Nanobody swaps against TD and POZ domain-containing protein 1

The site on TD and POZ domain-containing protein 1, from Araneoidea, posed a problem of mixed chemistry. Its largely helical surface set acidic and basic side chains among nonpolar ones, so a binder had to cover the greasy patches while compensating any charges it took out of water. The structures and outcomes described here were all computed, and none was measured.

The target sequence, possibly a single domain of the protein: MLQFMYTADHRDLRWNSACQLYEAADKYEILSLKKICSSFLVSDLSVTNACELLDLFDMHQDADEKQVVQNFILKRDAEVFNSEEWKRFIETNTKLAADTMVLKYKK

The starting nanobody: QVQLQESGGGLVQPGGSLRLSCAASGFTDDTFNMRWYRQAPGEEREFVAFIITLTDTTNYADSVKGRFTISRDNGKNTLYLQMNSLKPEDTAVYFCVAIERGFYTSWGQGTQVTVSS

This is the structural model for those sequences.
Amino acid sequence: MLQFMYTADHRDLRWNSACQLYEAADKYEILSLKKICSSFLVSDLSVTNACELLDLFDMHQDADEKQVVQNFILKRDAEVFNSEEWKRFIETNTKLAADTMVLKYKK
Amino acid sequence: QVQLQESGGGLVQPGGSLRLSCAASGFTDDTFNMRWYRQAPGEEREFVAFIITLTDTTNYADSVKGRFTISRDNGKNTLYLQMNSLKPEDTAVYFCVAIERGFYTSWGQGTQVTVSS
Repeated sequence: MLQFMYTADHRDLRWNSACQLYEAADKYEILSLKKICSSFLVSDLSVTNACELLDLFDMHQDADEKQVVQNFILKRDAEVFNSEEWKRFIETNTKLAADTMVLKYKK
Repeated sequence: QVQLQESGGGLVQPGGSLRLSCAASGFTDDTFNMRWYRQAPGEEREFVAFIITLTDTTNYADSVKGRFTISRDNGKNTLYLQMNSLKPEDTAVYFCVAIERGFYTSWGQGTQVTVSS
């Protein structure tokens, strides 16, 4: 099977499944399942998926997990803020991006 | 390569209605979200509405809440914006945007909505 050159294909399937279960758990108010799904997504948190997770948790009003992602972004700010993902995120999520960046200077 | 085609814009009098459509194609299923934005001349793009595809939860900018309704058709990648009680300040180019894994964004070319007496 030389057609798989991308470990990302398996990663994407598990990621998409976790996002779908997270959304279903949120819709049907199954809090334990929602937490299991969000914990899985957070365990895979990286510079390349931080914008996706921030958007997901903001749309579903998950303040605790949103804060976890924001803290990661601030800890890795040089990499995140210089990424193409962040540039596109600013264009679509301008207020959320600004609110996140301001957290860097809250003291 | 996501392709977005907006339609339904035009000239309408204050108090009138329009229905915008955005058809999306050319992307992988299941992982995208679609939203409406608008841009008036000389202004920055502003958020109008989104719908969470898997839950159908909607969100609106305060300036359009109660007047605009976002929806999508069953089993199709088509997003709608029903705009009622239109005001001159709703005059703008309206854009559909699709967001995919890796936070890849695609913007349509936009459709002009003009509200004038």

Residues are numbered sequentially along each chain, without an antibody numbering scheme. Every swap was made in the nanobody and judged against the best design so far, initially the starting sequence.

Mutant 1. The swap p.Arg35Lys, in CDR1, made predicted binding much weaker. Arg35 had formed a salt bridge with target Asp55, and with lysine the nanobody could not be placed reliably. Since the positive charge survived, the reach or hydrogen-bonding geometry of the guanidinium group probably mattered.

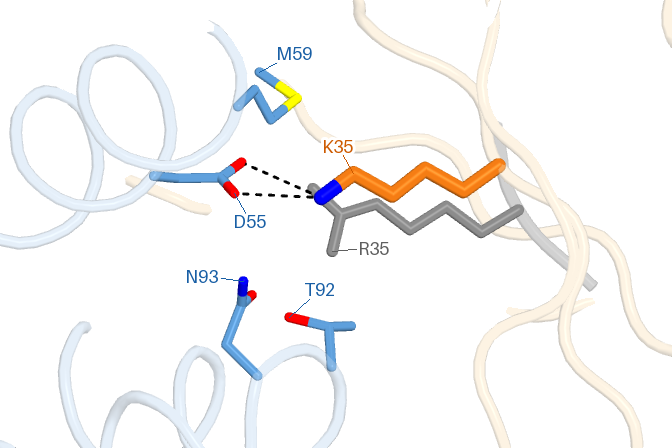
The p.Arg35Lys swap, with the old side chain in gray, the new one in orange, and target Asp55, Met59, Thr92 and Asn93 in blue. Dashes in these pictures mark polar contacts in a single prediction; the description keeps to bonds found in a majority of the models.

Mutant 2. In CDR3, p.Arg101Tyr was strongly disfavored by the calculation. Arg101 had made salt bridges to target Asp12 and Glu52 while lying against Trp15, whereas the mutant had no convincing binding mode. Tyrosine might suit a tryptophan neighbor, but it offered the carboxylates no countercharge, a likely reason for the loss.

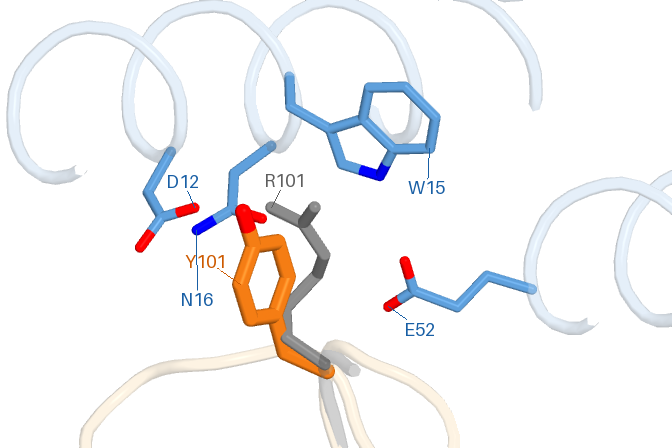
The p.Arg101Tyr mutant laid onto the earlier pose, with target Asp12, Trp15, Asn16 and Glu52.

Mutant 3. With p.Glu100Arg, also in CDR3, the nanobody was far less likely to bind, by the model. Glu100 had only grazed target Glu52, yet the charge reversal left the docking uncertain. So faint a contact did not explain the result, though an effect on the loop's shape was possible.

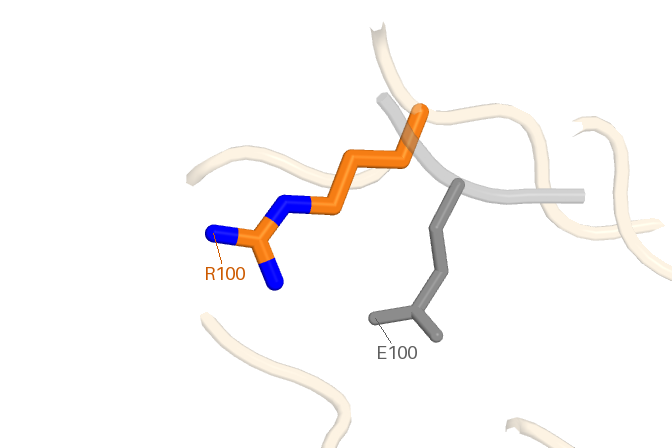
The p.Glu100Arg swap, with no target residue near enough to draw.

Mutant 4. The CDR2 swap p.Ile52Trp was expected to hurt binding. Isoleucine had rested against target His60, and tryptophan met Glu23 and Leu56 instead. Elsewhere, binder Thr105 lost target Arg88 and binder Trp107 lost target Glu91, suggesting that the bulky indole was accommodated at the expense of packing further along the interface.

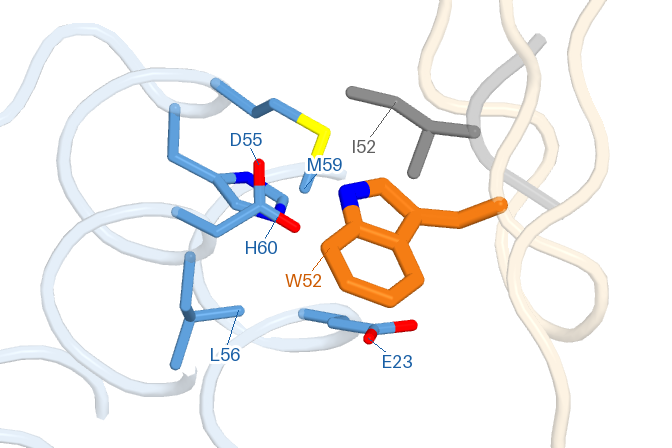
The p.Ile52Trp swap, with target Glu23, Asp55, Leu56, Met59 and His60.

Mutant 5. Predicted binding fell sharply with p.Leu54Gln in CDR2. Leucine had lain against target Gln20 and Glu23, and no dependable pose emerged with glutamine. Polar residues still have nonpolar methylene stems, and leucine may have covered these better than an amide, which is costly to strip of water.

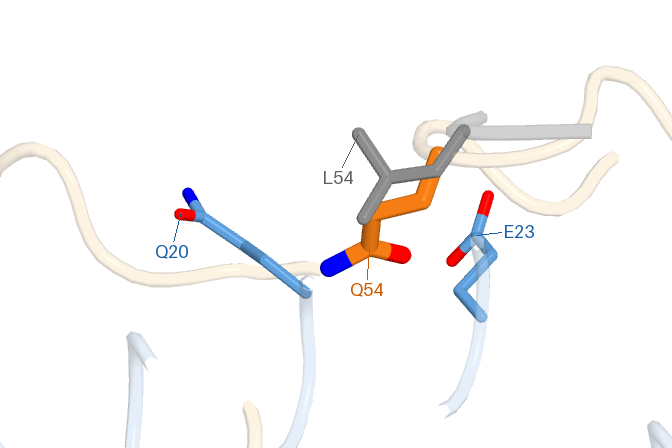
The p.Leu54Gln mutant laid onto the earlier pose, with target Gln20 and Glu23.

Mutant 6. Back in CDR1, p.Arg35Asn was heavily disfavored by the calculation. The salt bridge to target Asp55 disappeared, asparagine found no lasting partner, and the nanobody took a different pose. Together with the lysine result, this suggested that the position needed both the charge and the shape of arginine.

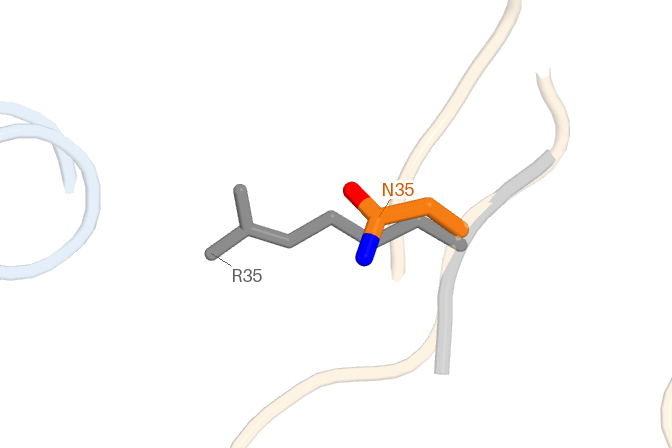
The p.Arg35Asn swap, with the old binder laid onto the new pose and no target residue near enough to draw.

Mutant 7. The swap p.Thr55Tyr, in CDR2, left the nanobody much less likely to bind, by the model. Threonine had sat against target Lys27, and the mutant could not be docked with confidence. A large ring may have been too much for the space beside that helix.

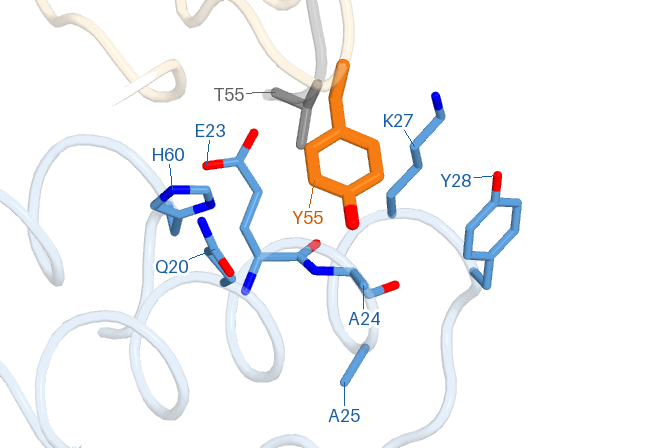
The p.Thr55Tyr mutant laid onto the earlier pose, with target Gln20, Glu23, Ala24, Ala25, Lys27, Tyr28 and His60.

Mutant 8. For p.Thr53Asn, in the same loop, predicted binding was far weaker. Neither residue made a persistent contact with the target, although binder Thr105 exchanged target Arg88 for Thr92. That shift hardly accounted for so large a loss. Perhaps the branched threonine helped to shape CDR2.

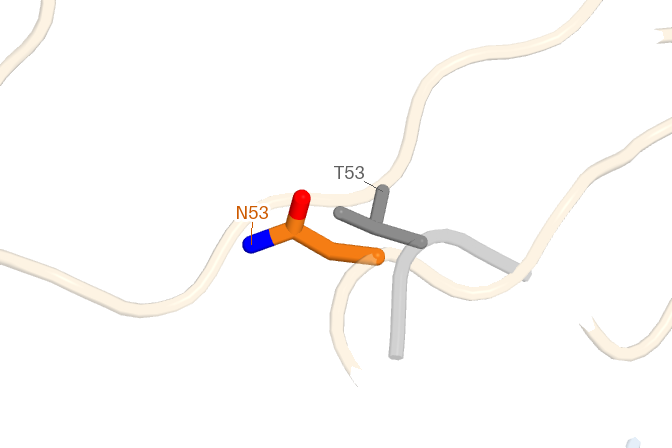
The p.Thr53Asn swap, with no target residue near enough to draw.

Mutant 9. Another CDR2 swap, p.Thr55His, was expected to hurt badly. Where threonine had contacted target Lys27, histidine gave no trustworthy arrangement of the complex. Its ring was smaller than tyrosine's, but plausibly still too bulky here.

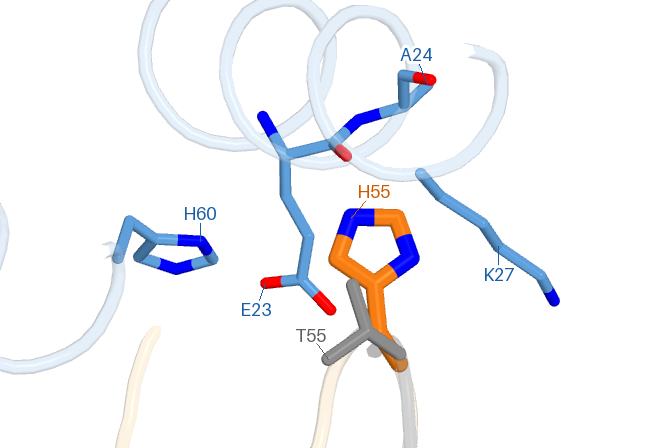
The p.Thr55His mutant laid onto the earlier pose, with target Glu23, Ala24, Lys27 and His60.

Mutant 10. At the base of CDR3, p.Val97Arg was strongly disfavored by the calculation, so the starting sequence remained the best design so far. Valine had only brushed target Thr92, and with arginine the pose became uncertain. Losing that contact seemed a less likely cause than crowding a long, charged side chain into a compact nonpolar one's place.

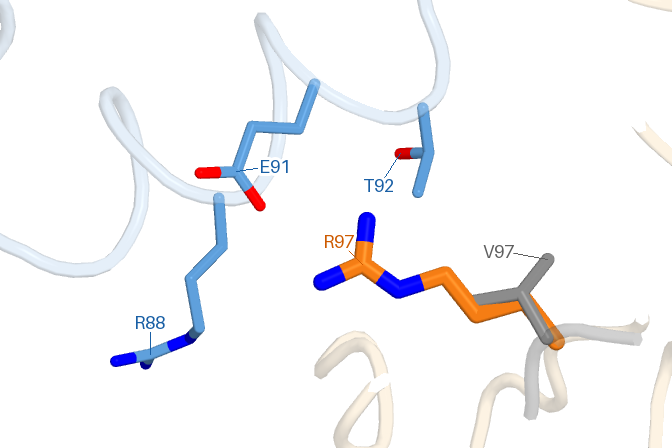
The p.Val97Arg mutant laid onto the earlier pose, with target Arg88, Glu91 and Thr92.

Mutant 11. With p.Tyr104Arg, in CDR3, predicted binding was stronger, and this mutant became the best design so far. Tyrosine had leaned on target Arg88, whereas the new arginine scarcely met it. The aromatic contact was apparently dispensable, but the contacts did not explain the gain, particularly with like charges now near each other.

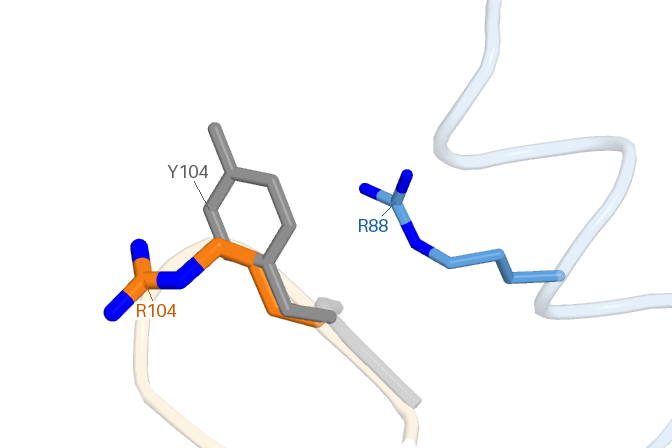
The p.Tyr104Arg swap, with target Arg88.

Mutant 12. Made on the design carrying Arg104, the neighboring swap p.Thr105Lys left binding far less likely, by the model. Thr105 had been in contact with target Arg88, and the lysine mutant had no well-defined pose. Added length and positive charge beside that arginine could both have contributed.

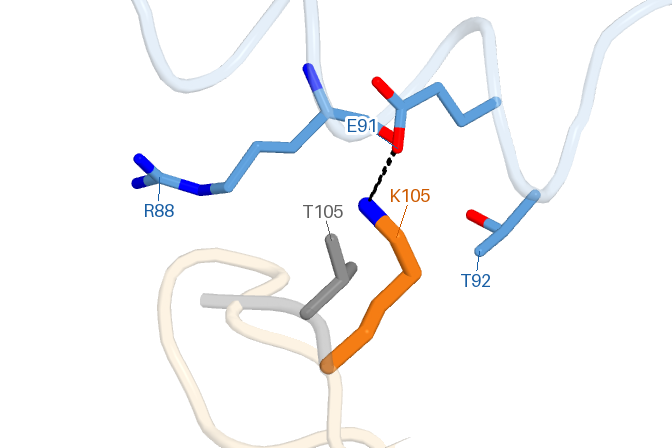
The p.Thr105Lys swap, with target Arg88, Glu91 and Thr92.

Mutant 13. The CDR3 swap p.Phe103Leu greatly weakened predicted binding. Phenylalanine had nestled among target Cys51, Asp55, Arg88 and Phe89, with a backbone hydrogen bond to Arg88. Leucine touched Cys51, Glu52 and Phe89, but gave up Asp55 and Arg88, including that bond. Binder Thr105 and Trp107 also lost target Arg88 and Glu91, respectively. Hydrophobicity alone thus seemed insufficient, and the broad, flat ring probably helped to seat this whole stretch.

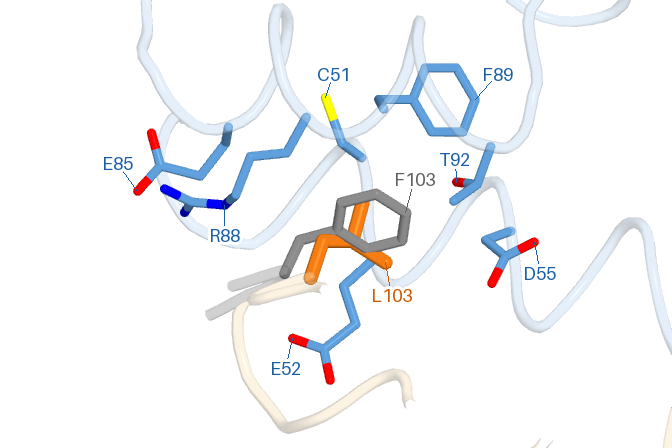
The p.Phe103Leu swap, with target Cys51, Glu52, Asp55, Glu85, Arg88, Phe89 and Thr92.

Mutant 14. At the same position, p.Phe103Lys was expected to hurt severely. The ring's contacts with target Cys51, Asp55, Arg88 and Phe89 gave way to an unreliable pose. Despite the nearby acids, lysine presumably could not fill the space as the ring had, much like leucine, and it brought a charge into partly nonpolar surroundings.

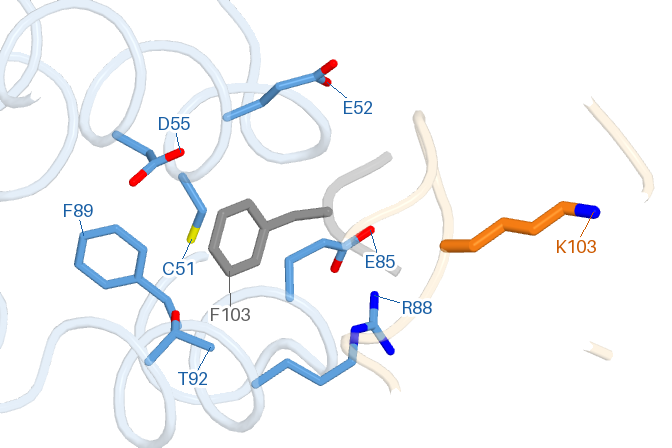
The p.Phe103Lys mutant laid onto the earlier pose, with target Cys51, Glu52, Asp55, Glu85, Arg88, Phe89 and Thr92.

Mutant 15. In CDR2, p.Thr55Ile was sharply disfavored by the calculation. In the best design so far, Thr55 touched target Glu23 and Lys27 and made a backbone hydrogen bond to Lys27. Isoleucine preserved the branching, yet the nanobody could not be placed securely. Like tyrosine and histidine, it was larger than threonine and lacked a hydroxyl close to the backbone, so either feature might have mattered.

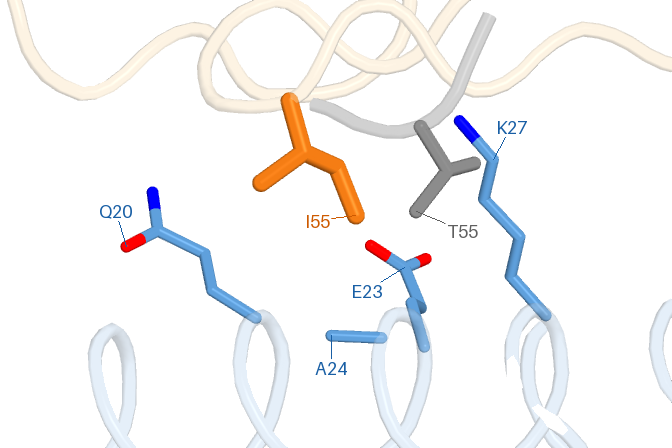
The p.Thr55Ile swap, with target Gln20, Glu23, Ala24 and Lys27.

Mutant 16. The CDR1 swap p.Phe32Leu was expected to help, and it joined Arg104 in the best design so far. Phenylalanine had made no sustained contact with the target, while leucine settled against target Glu52. The smaller side chain may have fitted more easily beside this glutamate, which CDR3 also engaged.

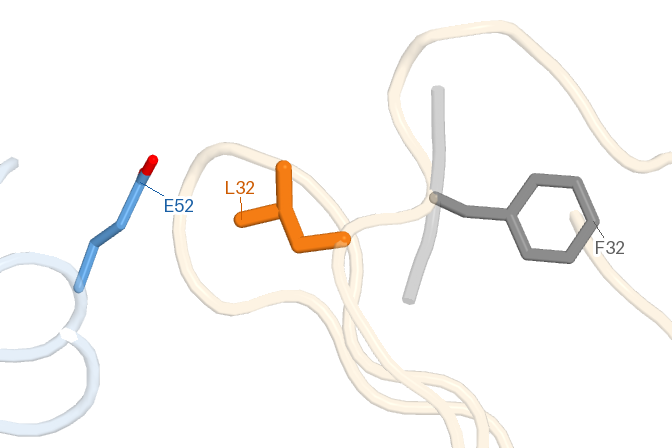
The p.Phe32Leu swap, with target Glu52.

Mutant 17. Next door, p.Thr31Ile made the nanobody more likely to bind, by the model, and was kept. Thr31 had touched target Asn16 in the starting design but by now had no stable contact, and isoleucine made none either. Binder Ile52, however, gained a contact with target Met59. The benefit was perhaps indirect, through a small adjustment of the adjacent loops.

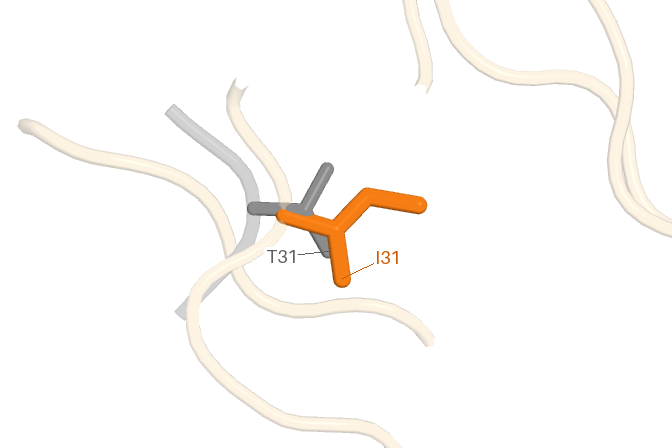
The p.Thr31Ile swap, with no target residue near enough to draw.

The best design overall combined p.Thr31Ile, p.Phe32Leu and p.Tyr104Arg. Its predicted binding was much stronger than that of the starting nanobody, and its interface was modelled with confidence.

The final sequence: QVQLQESGGGLVQPGGSLRLSCAASGFTDDILNMRWYRQAPGEEREFVAFIITLTDTTNYADSVKGRFTISRDNGKNTLYLQMNSLKPEDTAVYFCVAIERGFRTSWGQGTQVTVSS

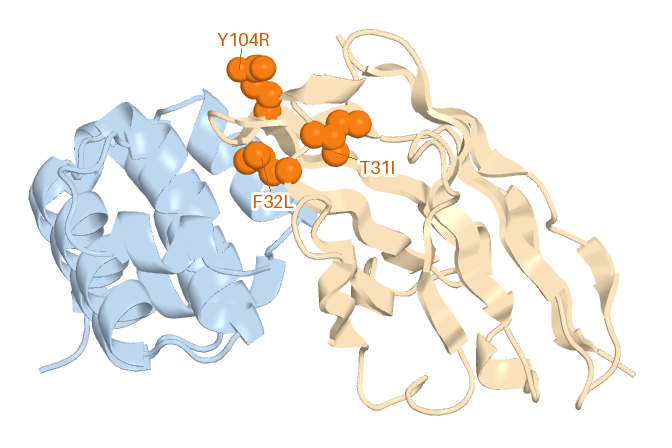
The whole final complex, with the target in pale blue, the binder in pale orange, and the side chains that differ from the start as orange spheres.

Taken together, the predictions favored a binder that met the target's acids with arginines and placed an aromatic ring between its helices. Binder Arg35 paired with target Asp55, and binder Arg101 paired with target Glu52 while also engaging Trp15 and Asn16. Binder Phe103 lay among target Cys51, Glu52, Asp55, Arg88 and Phe89, supported by backbone hydrogen bonds involving itself and its neighbor Gly102.

Around that center, the modelled interface relied on close packing. Binder Asn33, Phe50 and Ile52 covered target Met59, while framework Tyr37 and Trp107 met target Thr92, though of these only Ile52 was varied. The calculation preferred aliphatic side chains at binder positions 52 and 54, and small threonines at 55 and 105. Its gains came at positions with little or no target contact in the final complex, from isoleucine at 31, leucine at 32 and arginine at 104.

The predictions argued against replacing the salt-bridging arginines or the central phenylalanine, even conservatively. They also disfavored extra bulk at binder positions 52 and 55, an amide at 53 or 54, and new positive charge at 97, 100 or 105, despite the acidic residues in the site.